Tuning a minibinder against a STAS domain protein

The target is a STAS domain-containing protein from Gammaproteobacteria.

Target sequence: MSVESKLSTDNTTLVISVKGVFDFNLLNEFRRAYSVENMKVEKVIVDMRNTTAIDSSALGMLLNMNRYLEKFGVEIFIENSNEDVKGVFDITHFNKIFTIE

Starting binder sequence: SDEEEIEEEIKKKIKQFKKLISQARKGLKRGDEENVEKLVKKLLEIFWDVVELAEEVEDGEELYELLQEINNELEEILKELLRNYRRRRARQ

A model of the two together, with the target as the first chain:
């Protein structure tokens, strides 16, 4: 399991890709992916197409990322989550915080 | 010291967390899933507060072991809540 980040070619979007189980073991990798000193992107996408599962600690990581990024005025999207992960977002009401697609 | 204040705040948050976990477990046994969902939201907020506080102390790695223990308790609640949610959707 891993976290990778990549800027779009026009530098407007930071894509953070989570591979495997999104849990507490990824805390430092995930935080490093979005903790950019001079964030200038317009949006951040958490791409979950290769994410197999999410746990409660990862939900907290997403909330912390949102809190950190608020000062930069960045829109945050969660994309390509599977049915199990979507169920977690439904019961925790994450759609009220993030745009989930 | 600032570390001592932070450690004391962490203890308070963990105590609150465990109290709410107990309430959530009772809610699950009663089938009071709406209340358990509200408790899960509060538990996530407290969990993250502890993570942020842990980042401010030198012995953060030892604190990650505590956080894993806390996470396991919350994850048990969440899995049961998710299981019940799936059963409701299957009936509809």
């Amino acid at each position: 399991m891993s976290v990778e980040s990549k800027l779009s070619t026009d530098n407007t979007t930071l894509v953070i890709s989570v591979k495997g189980v999104f849990d507490f073991n990824l805390l430092n990798e995930f935080r490093r992916a979005y903790s950019v000193e001079n964030m200038k992107v317009e949006k951040v996408i958490v791409d979950m197409r290769n994410t197999t599962a999410i746990d409660s600690s990862a939900l907290g990581m997403l909330l912390n990322m949102n809190r950190y990024l608020e000062k930069f005025g960045v829109e945050i999207f969660i994309e390509n989550s599977n049915e199990d992960v979507k169920g977690v977002f439904d019961i925790t009401h994450f759609n009220k915080i993030f745009t989930i697609e | 010291s600032d570390e001592e204040e932070i450690e004391e705040e962490i203890k308070k948050k963990i105590k609150q967390f465990k109290k709410l976990i107990s309430q959530a477990r009772k809610g699950l046994k009663r089938g009071d899933e709406e209340n358990v969902e509200k408790l899960v939201k509060k538990l996530l907020e407290i969990f993250w507060d502890v993570v942020e506080l842990a980042e401010e102390v030198e012995d953060g790695e030892e604190l990650y072991e505590l956080l894993q223990e806390i996470n396991n308790e919350l994850e048990e609640i969440l899995k049961e809540l998710l299981r019940n949610y799936r059963r409701r959707r299957a009936r509809q």

All structures and binding outcomes described here are computed, not measured.

What happens with alanine in place of Trp48, on the binder's second helix?

Result: The design is predicted to bind far more tightly and becomes the reference, the design that later steps build on and are compared with. Tryptophan lies against the target's Leu27, Gly60, Met61 and Asn64. Alanine keeps the Gly60 contact, and its backbone hydrogen-bonds to Asn64, while binder Glu52 loses a salt bridge to target Arg67. A small side chain probably lets the helix settle closer to the target.

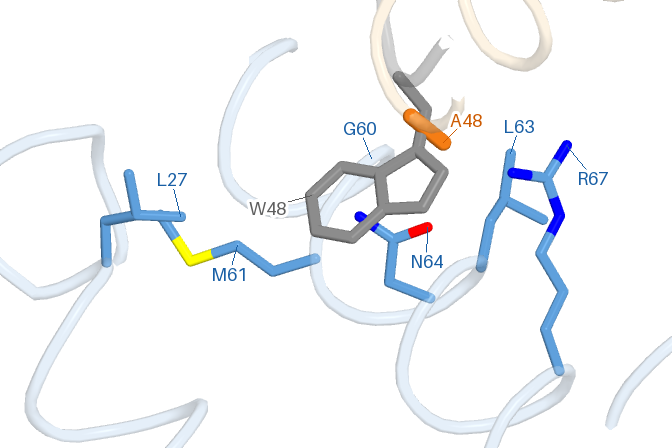
Alanine (orange) in place of Trp48 (gray), with target residues including Leu27, Gly60, Met61 and Asn64 in blue. Throughout, dashed lines are the polar contacts of just the one model drawn; the description keeps to bonds found in a majority of the models.

How does the binder fare with lysine in place of Ala48?

Result: It is predicted to bind far more weakly, so alanine stays. Lysine reaches the target's Leu63 and Asn64 but gives up the Gly60 contact and the backbone hydrogen bond. It also brings a positive charge near target Arg67, so both bulk and repulsion may count against it.

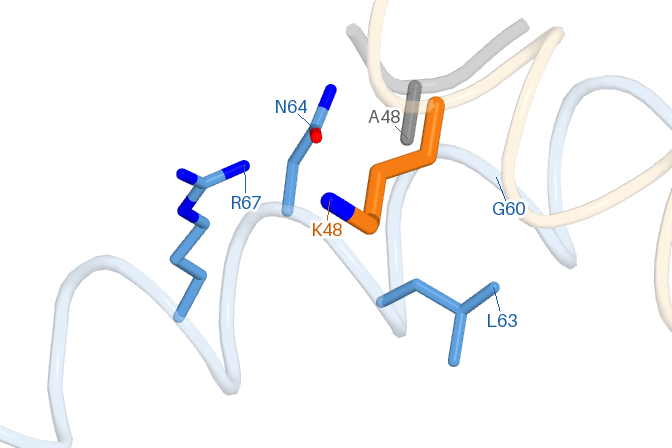
Lysine in place of Ala48, with the target's Gly60, Leu63, Asn64 and Arg67.

What about glutamine in place of Glu55, further along the binder's second helix?

Result: Predicted binding is about the same, and the reference stands. A hydrogen bond replaces the salt bridge to target Arg31, and the side chain still rests against that arginine. Binder Tyr64 also gains a contact with target Leu27. The negative charge appears dispensable.

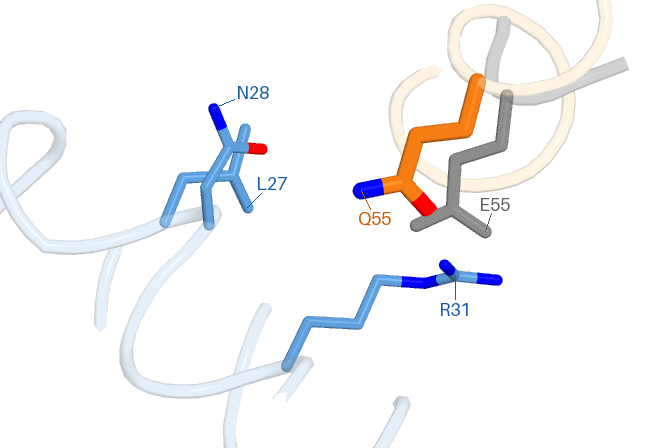
Glutamine in place of Glu55, with the target's Leu27, Asn28 and Arg31.

On the binder's third helix, what does glutamine in place of Asn71 do?

Result: The design is predicted to bind about as tightly, and asparagine is kept. The longer amide still hydrogen-bonds to target Ser56 and touches Ser57, though the hydrogen bonds involving backbone atoms disappear. A flexible polar group seems sufficient beside these serines.

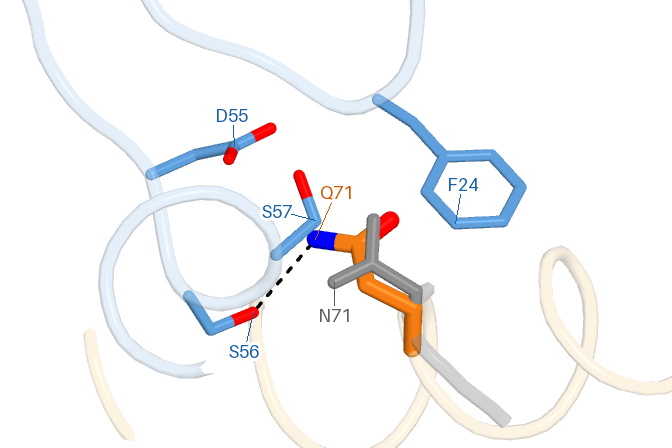
Glutamine in place of Asn71, with the target's Phe24, Asp55, Ser56 and Ser57.

What follows from phenylalanine in place of Leu44, on the binder's second helix?

Result: This design is predicted to bind far more weakly and is set aside. Leucine touches the target's Ser56 and Leu59, and phenylalanine adds Thr92 and Phe94. Touching more of the target need not mean fitting it better, and the rigid ring may be too large for this spot.

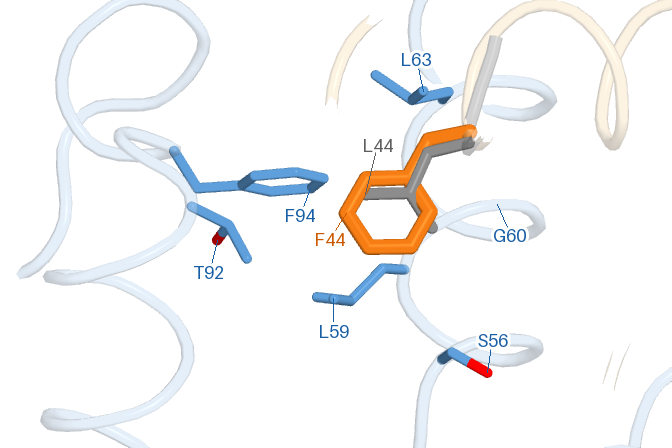
Phenylalanine in place of Leu44, with target residues including Ser56, Leu59, Thr92 and Phe94.

How does histidine in place of the binder's Asn71 compare?

Result: The binder is predicted to bind more weakly, so asparagine remains. Histidine hydrogen-bonds to the target's Asp55 and Ser56 and touches Ser57, but lacks the backbone hydrogen bonds of asparagine. Glutamine loses those too without a penalty, so the ring's shape is the likelier cause.

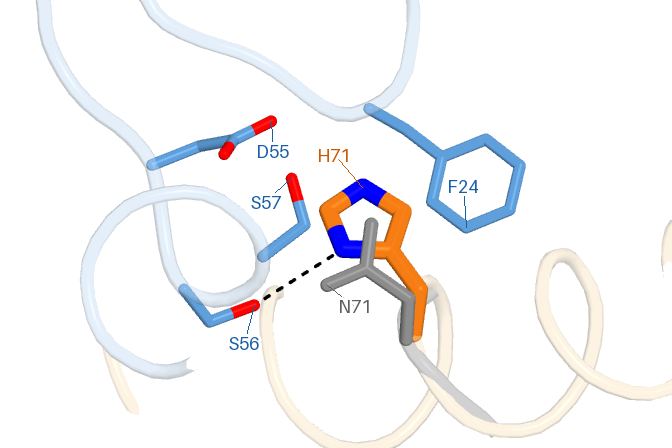
Histidine in place of Asn71, with the target's Phe24, Asp55, Ser56 and Ser57.

What is the effect of valine in place of Glu45, on the binder's second helix?

Result: Predicted binding hardly moves, and the replacement is not kept. The backbone of Glu45 hydrogen-bonds to target Arg67, whereas valine only grazes that residue and Leu63. New contacts elsewhere, such as binder Lys41 with target His93, may offset the loss.

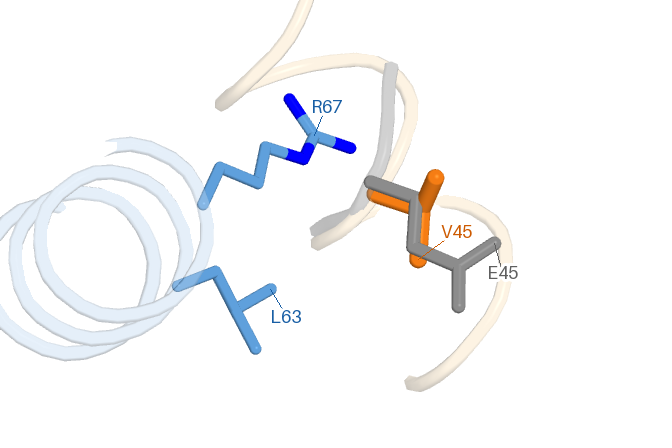
Valine in place of Glu45, with the target's Leu63 and Arg67.

What if the binder has leucine in place of Glu55?

Result: It is predicted to bind much like the reference, which stays. Leucine lies along target Arg31 without a salt bridge, and binder Phe47 loses touch with target Phe24. Arginine has a hydrocarbon stem as well as a charged tip, which may explain why a nonpolar neighbor is tolerated.

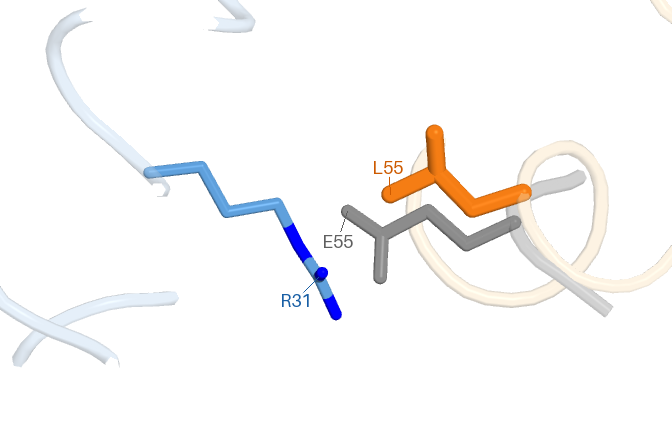
Leucine in place of Glu55, with the target's Arg31.

Near the end of the binder's third helix, what comes of glutamine in place of Tyr85?

Result: Computed binding is essentially unchanged, and tyrosine stays. Tyrosine hydrogen-bonds to target Asp90 and leans on Asp90 and Ile91, while glutamine keeps only the Ile91 contact. That isoleucine also trades contact with binder Leu78 for binder Glu37. The hydrogen bond seems to contribute little.

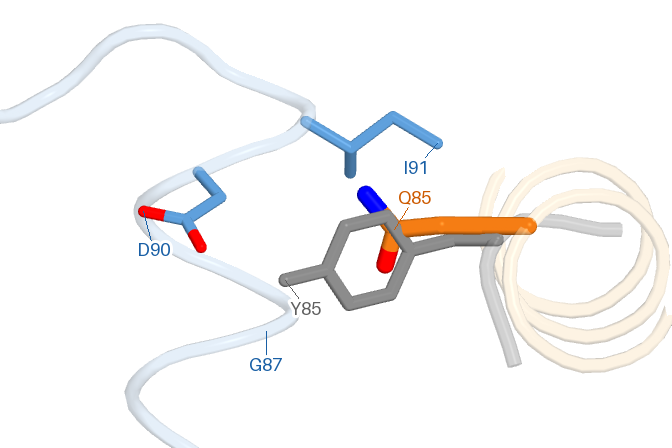
Glutamine in place of Tyr85, with the target's Gly87, Asp90 and Ile91.

What does asparagine in place of Tyr64 do, early in the same binder helix?

Result: The design is predicted to bind about as well as the reference, which is retained. Either side chain touches target Phe24, suggesting that this position does not need an aromatic ring.

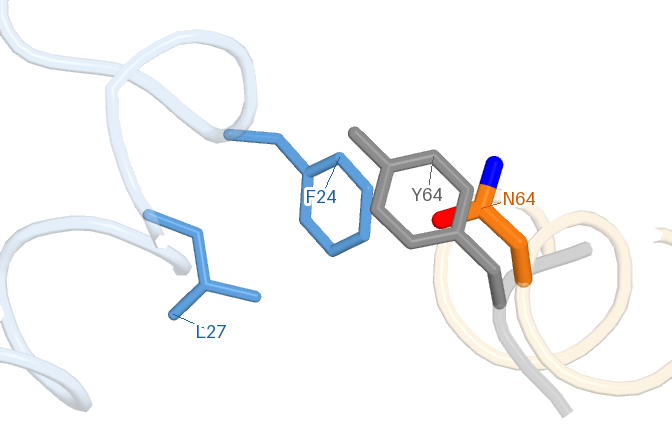
Asparagine in place of Tyr64, with the target's Phe24 and Leu27.

Back on the binder's second helix, how does methionine in place of Glu52 fare?

Result: Predicted binding stays level, and glutamate is kept. Methionine rests against target Asn64 as glutamate does. In this reference Glu52 has no salt bridge to the target, so removing its charge plausibly costs little.

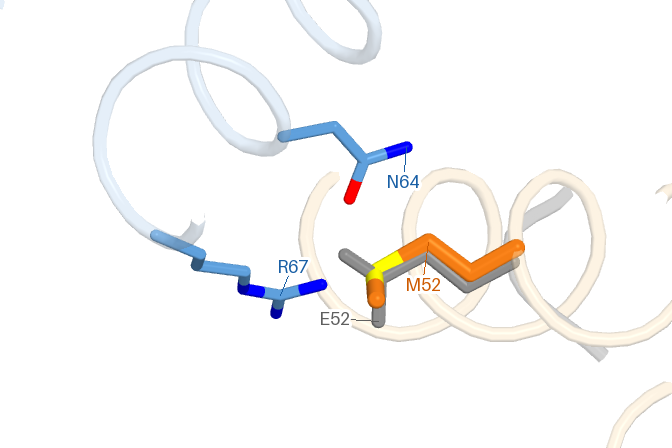
Methionine in place of Glu52, with the target's Asn64 and Arg67.

What happens with arginine in place of the binder's Tyr85?

Result: No real change in binding is predicted, and the reference holds. Arginine forms a salt bridge with target Asp90, where tyrosine has a hydrogen bond, and still touches Ile91. Charge pairs must compete with water, which may be why this one brings no gain.

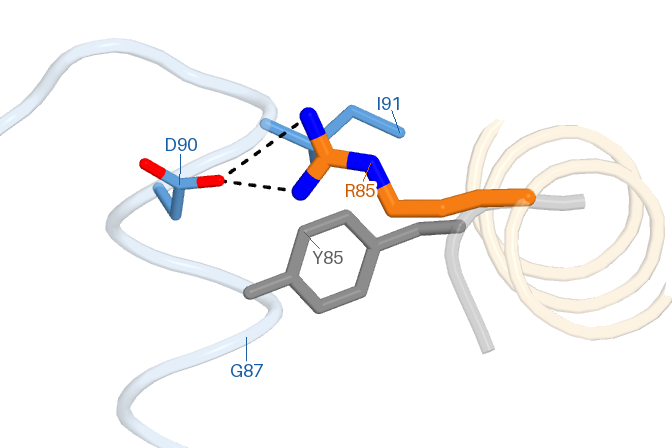
Arginine in place of Tyr85, with the target's Gly87, Asp90 and Ile91.

And with threonine in place of the binder's Tyr85?

Result: This step also leaves predicted binding about the same and is not carried forward. Threonine touches target Ile91 but loses Asp90, while binder Glu52 regains its salt bridge to target Arg67. Every residue tried at position 85 reaches Ile91, and their other differences seem to matter little.

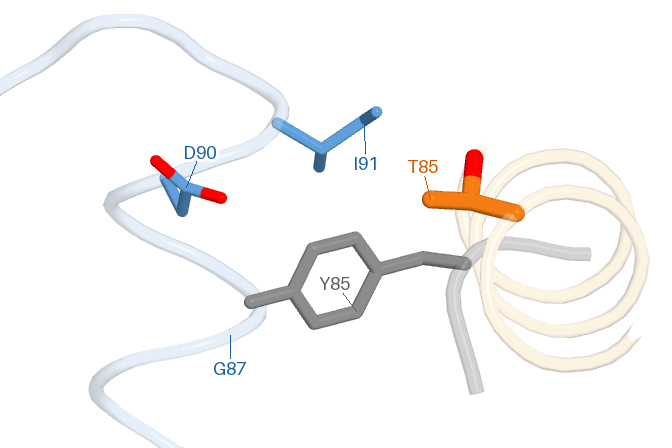
Threonine in place of Tyr85, with the target's Gly87, Asp90 and Ile91.

What about glutamine in place of the binder's Glu52?

Result: The design is predicted to bind with similar strength, so glutamate remains. Glutamate sits against target Asn64, whereas glutamine only brushes Asn64 and Arg67. Close contact from this position appears optional.

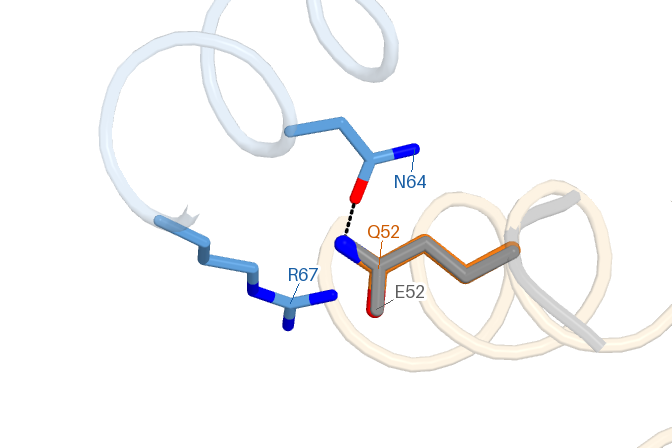
Glutamine in place of Glu52, with the target's Asn64 and Arg67.

How does the binder respond to histidine in place of Glu55?

Result: It is predicted to bind more tightly, and this design becomes the reference, with Ala48 retained. Histidine lies against target Arg31 without the salt bridge. Binder Tyr64 gains target Leu27, and binder Asn71 loses its backbone hydrogen bond to target Ser56. Glutamine and leucine also remove the charge without a gain, and glutamine brings the same Leu27 contact, so the advantage may come from a flat ring fitting against the arginine.

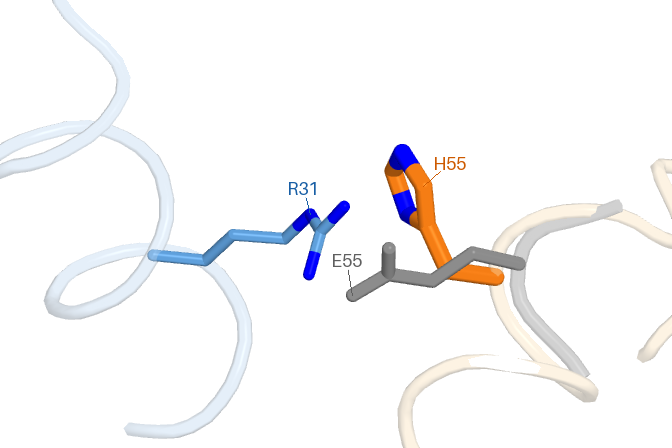
Histidine in place of Glu55, with the target's Arg31.

In the middle of the binder's third helix, what does phenylalanine in place of Leu74 do?

Result: The design is predicted to bind more weakly, and leucine stays. Both residues touch target Ser56, but with phenylalanine the binder's Leu44, Phe47 and Glu52 lose contact with the target's Ser56, Phe24 and Asn64, respectively. The larger side chain may nudge the neighboring helix out of position.

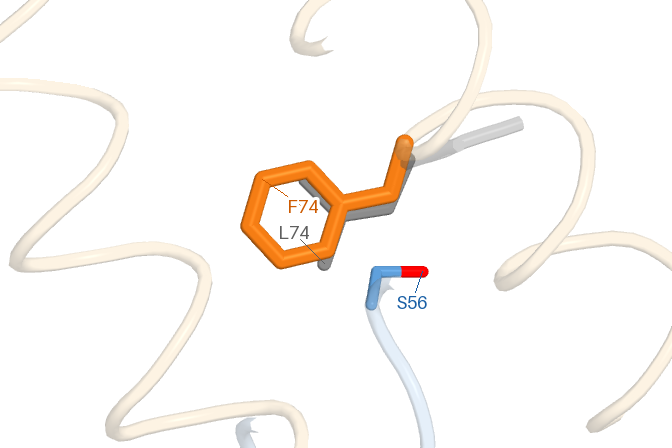
Phenylalanine in place of Leu74, with the target's Ser56.

What follows from proline in place of Asp49, on the binder's second helix?

Result: With proline the binder is predicted to bind more weakly, so aspartate is kept. The salt bridge to target Arg67 disappears, proline scarcely reaches target Asn64, and contacts shift along both binding helices. Proline also lacks the backbone hydrogen that a helix relies on. Either the lost charge pair or a distorted helix could be responsible.

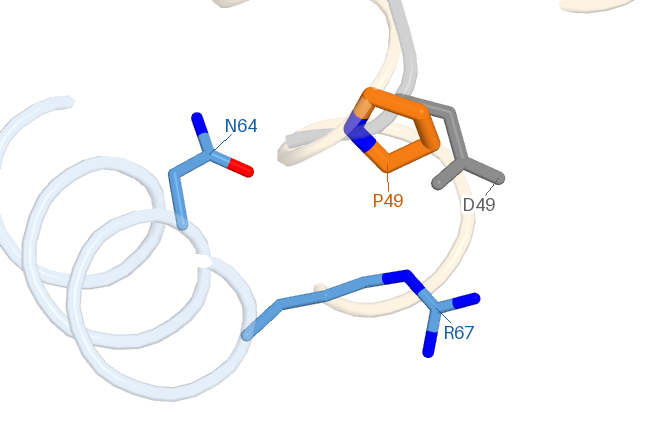
Proline in place of Asp49, with the target's Asn64 and Arg67.

What is the effect of alanine in place of the binder's Leu44?

Result: Predicted binding is about equal, and the reference keeps leucine. Leucine now contacts the target's Ser56, Leu59 and Thr92, while alanine only skims Leu59, Gly60 and Leu63. New contacts from the binder's Glu37, Lys41 and Glu45 may compensate. Set beside phenylalanine, this suggests the position tolerates shrinking much better than growing.

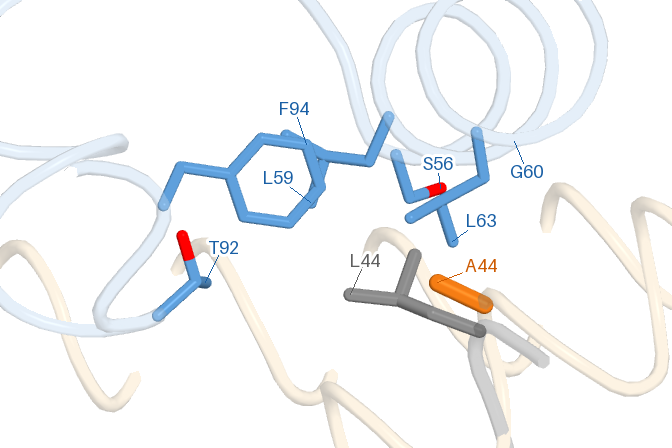
Alanine in place of Leu44, with target residues including Ser56, Leu59, Gly60, Leu63 and Thr92.

The best design overall has alanine in place of Trp48 and histidine in place of Glu55, and it is predicted to bind far more tightly than the starting binder.

Final binder sequence: SDEEEIEEEIKKKIKQFKKLISQARKGLKRGDEENVEKLVKKLLEIFADVVELAHEVEDGEELYELLQEINNELEEILKELLRNYRRRRARQ

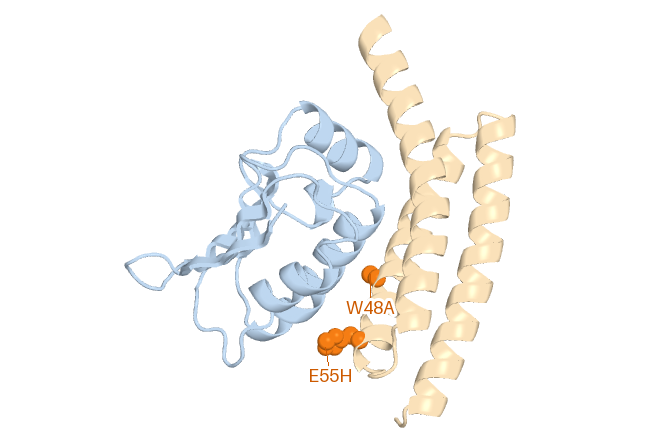
The final complex, with the target pale blue, the binder pale orange and the changed side chains, Ala48 and His55, as orange spheres.

The predictions favor a binder whose second and third helices lie snugly against this target. The clearest preferences are a very small side chain at binder position 48, facing target Gly60, and histidine at position 55, against target Arg31. In the modelled interface, the binder's Phe47, Tyr64, Leu67 and Gln68 gather around target Phe24, while its Leu78, Leu82 and Tyr85 cover target Ile91, though of these only Tyr64 and Tyr85 are tested.

The predictions also favor keeping an amide at binder position 71, beside target Ser56 and Ser57, leucine or alanine at 44, leucine at 74, and aspartate at 49, opposite target Arg67. Binder positions 45, 52, 64 and 85 accept the replacements tried without benefit. The choices to avoid are tryptophan or lysine at 48, phenylalanine at 44 or 74, histidine at 71 and proline at 49. Around the target's Ser56 and Gly60, the predictions favor a compact fit over added bulk.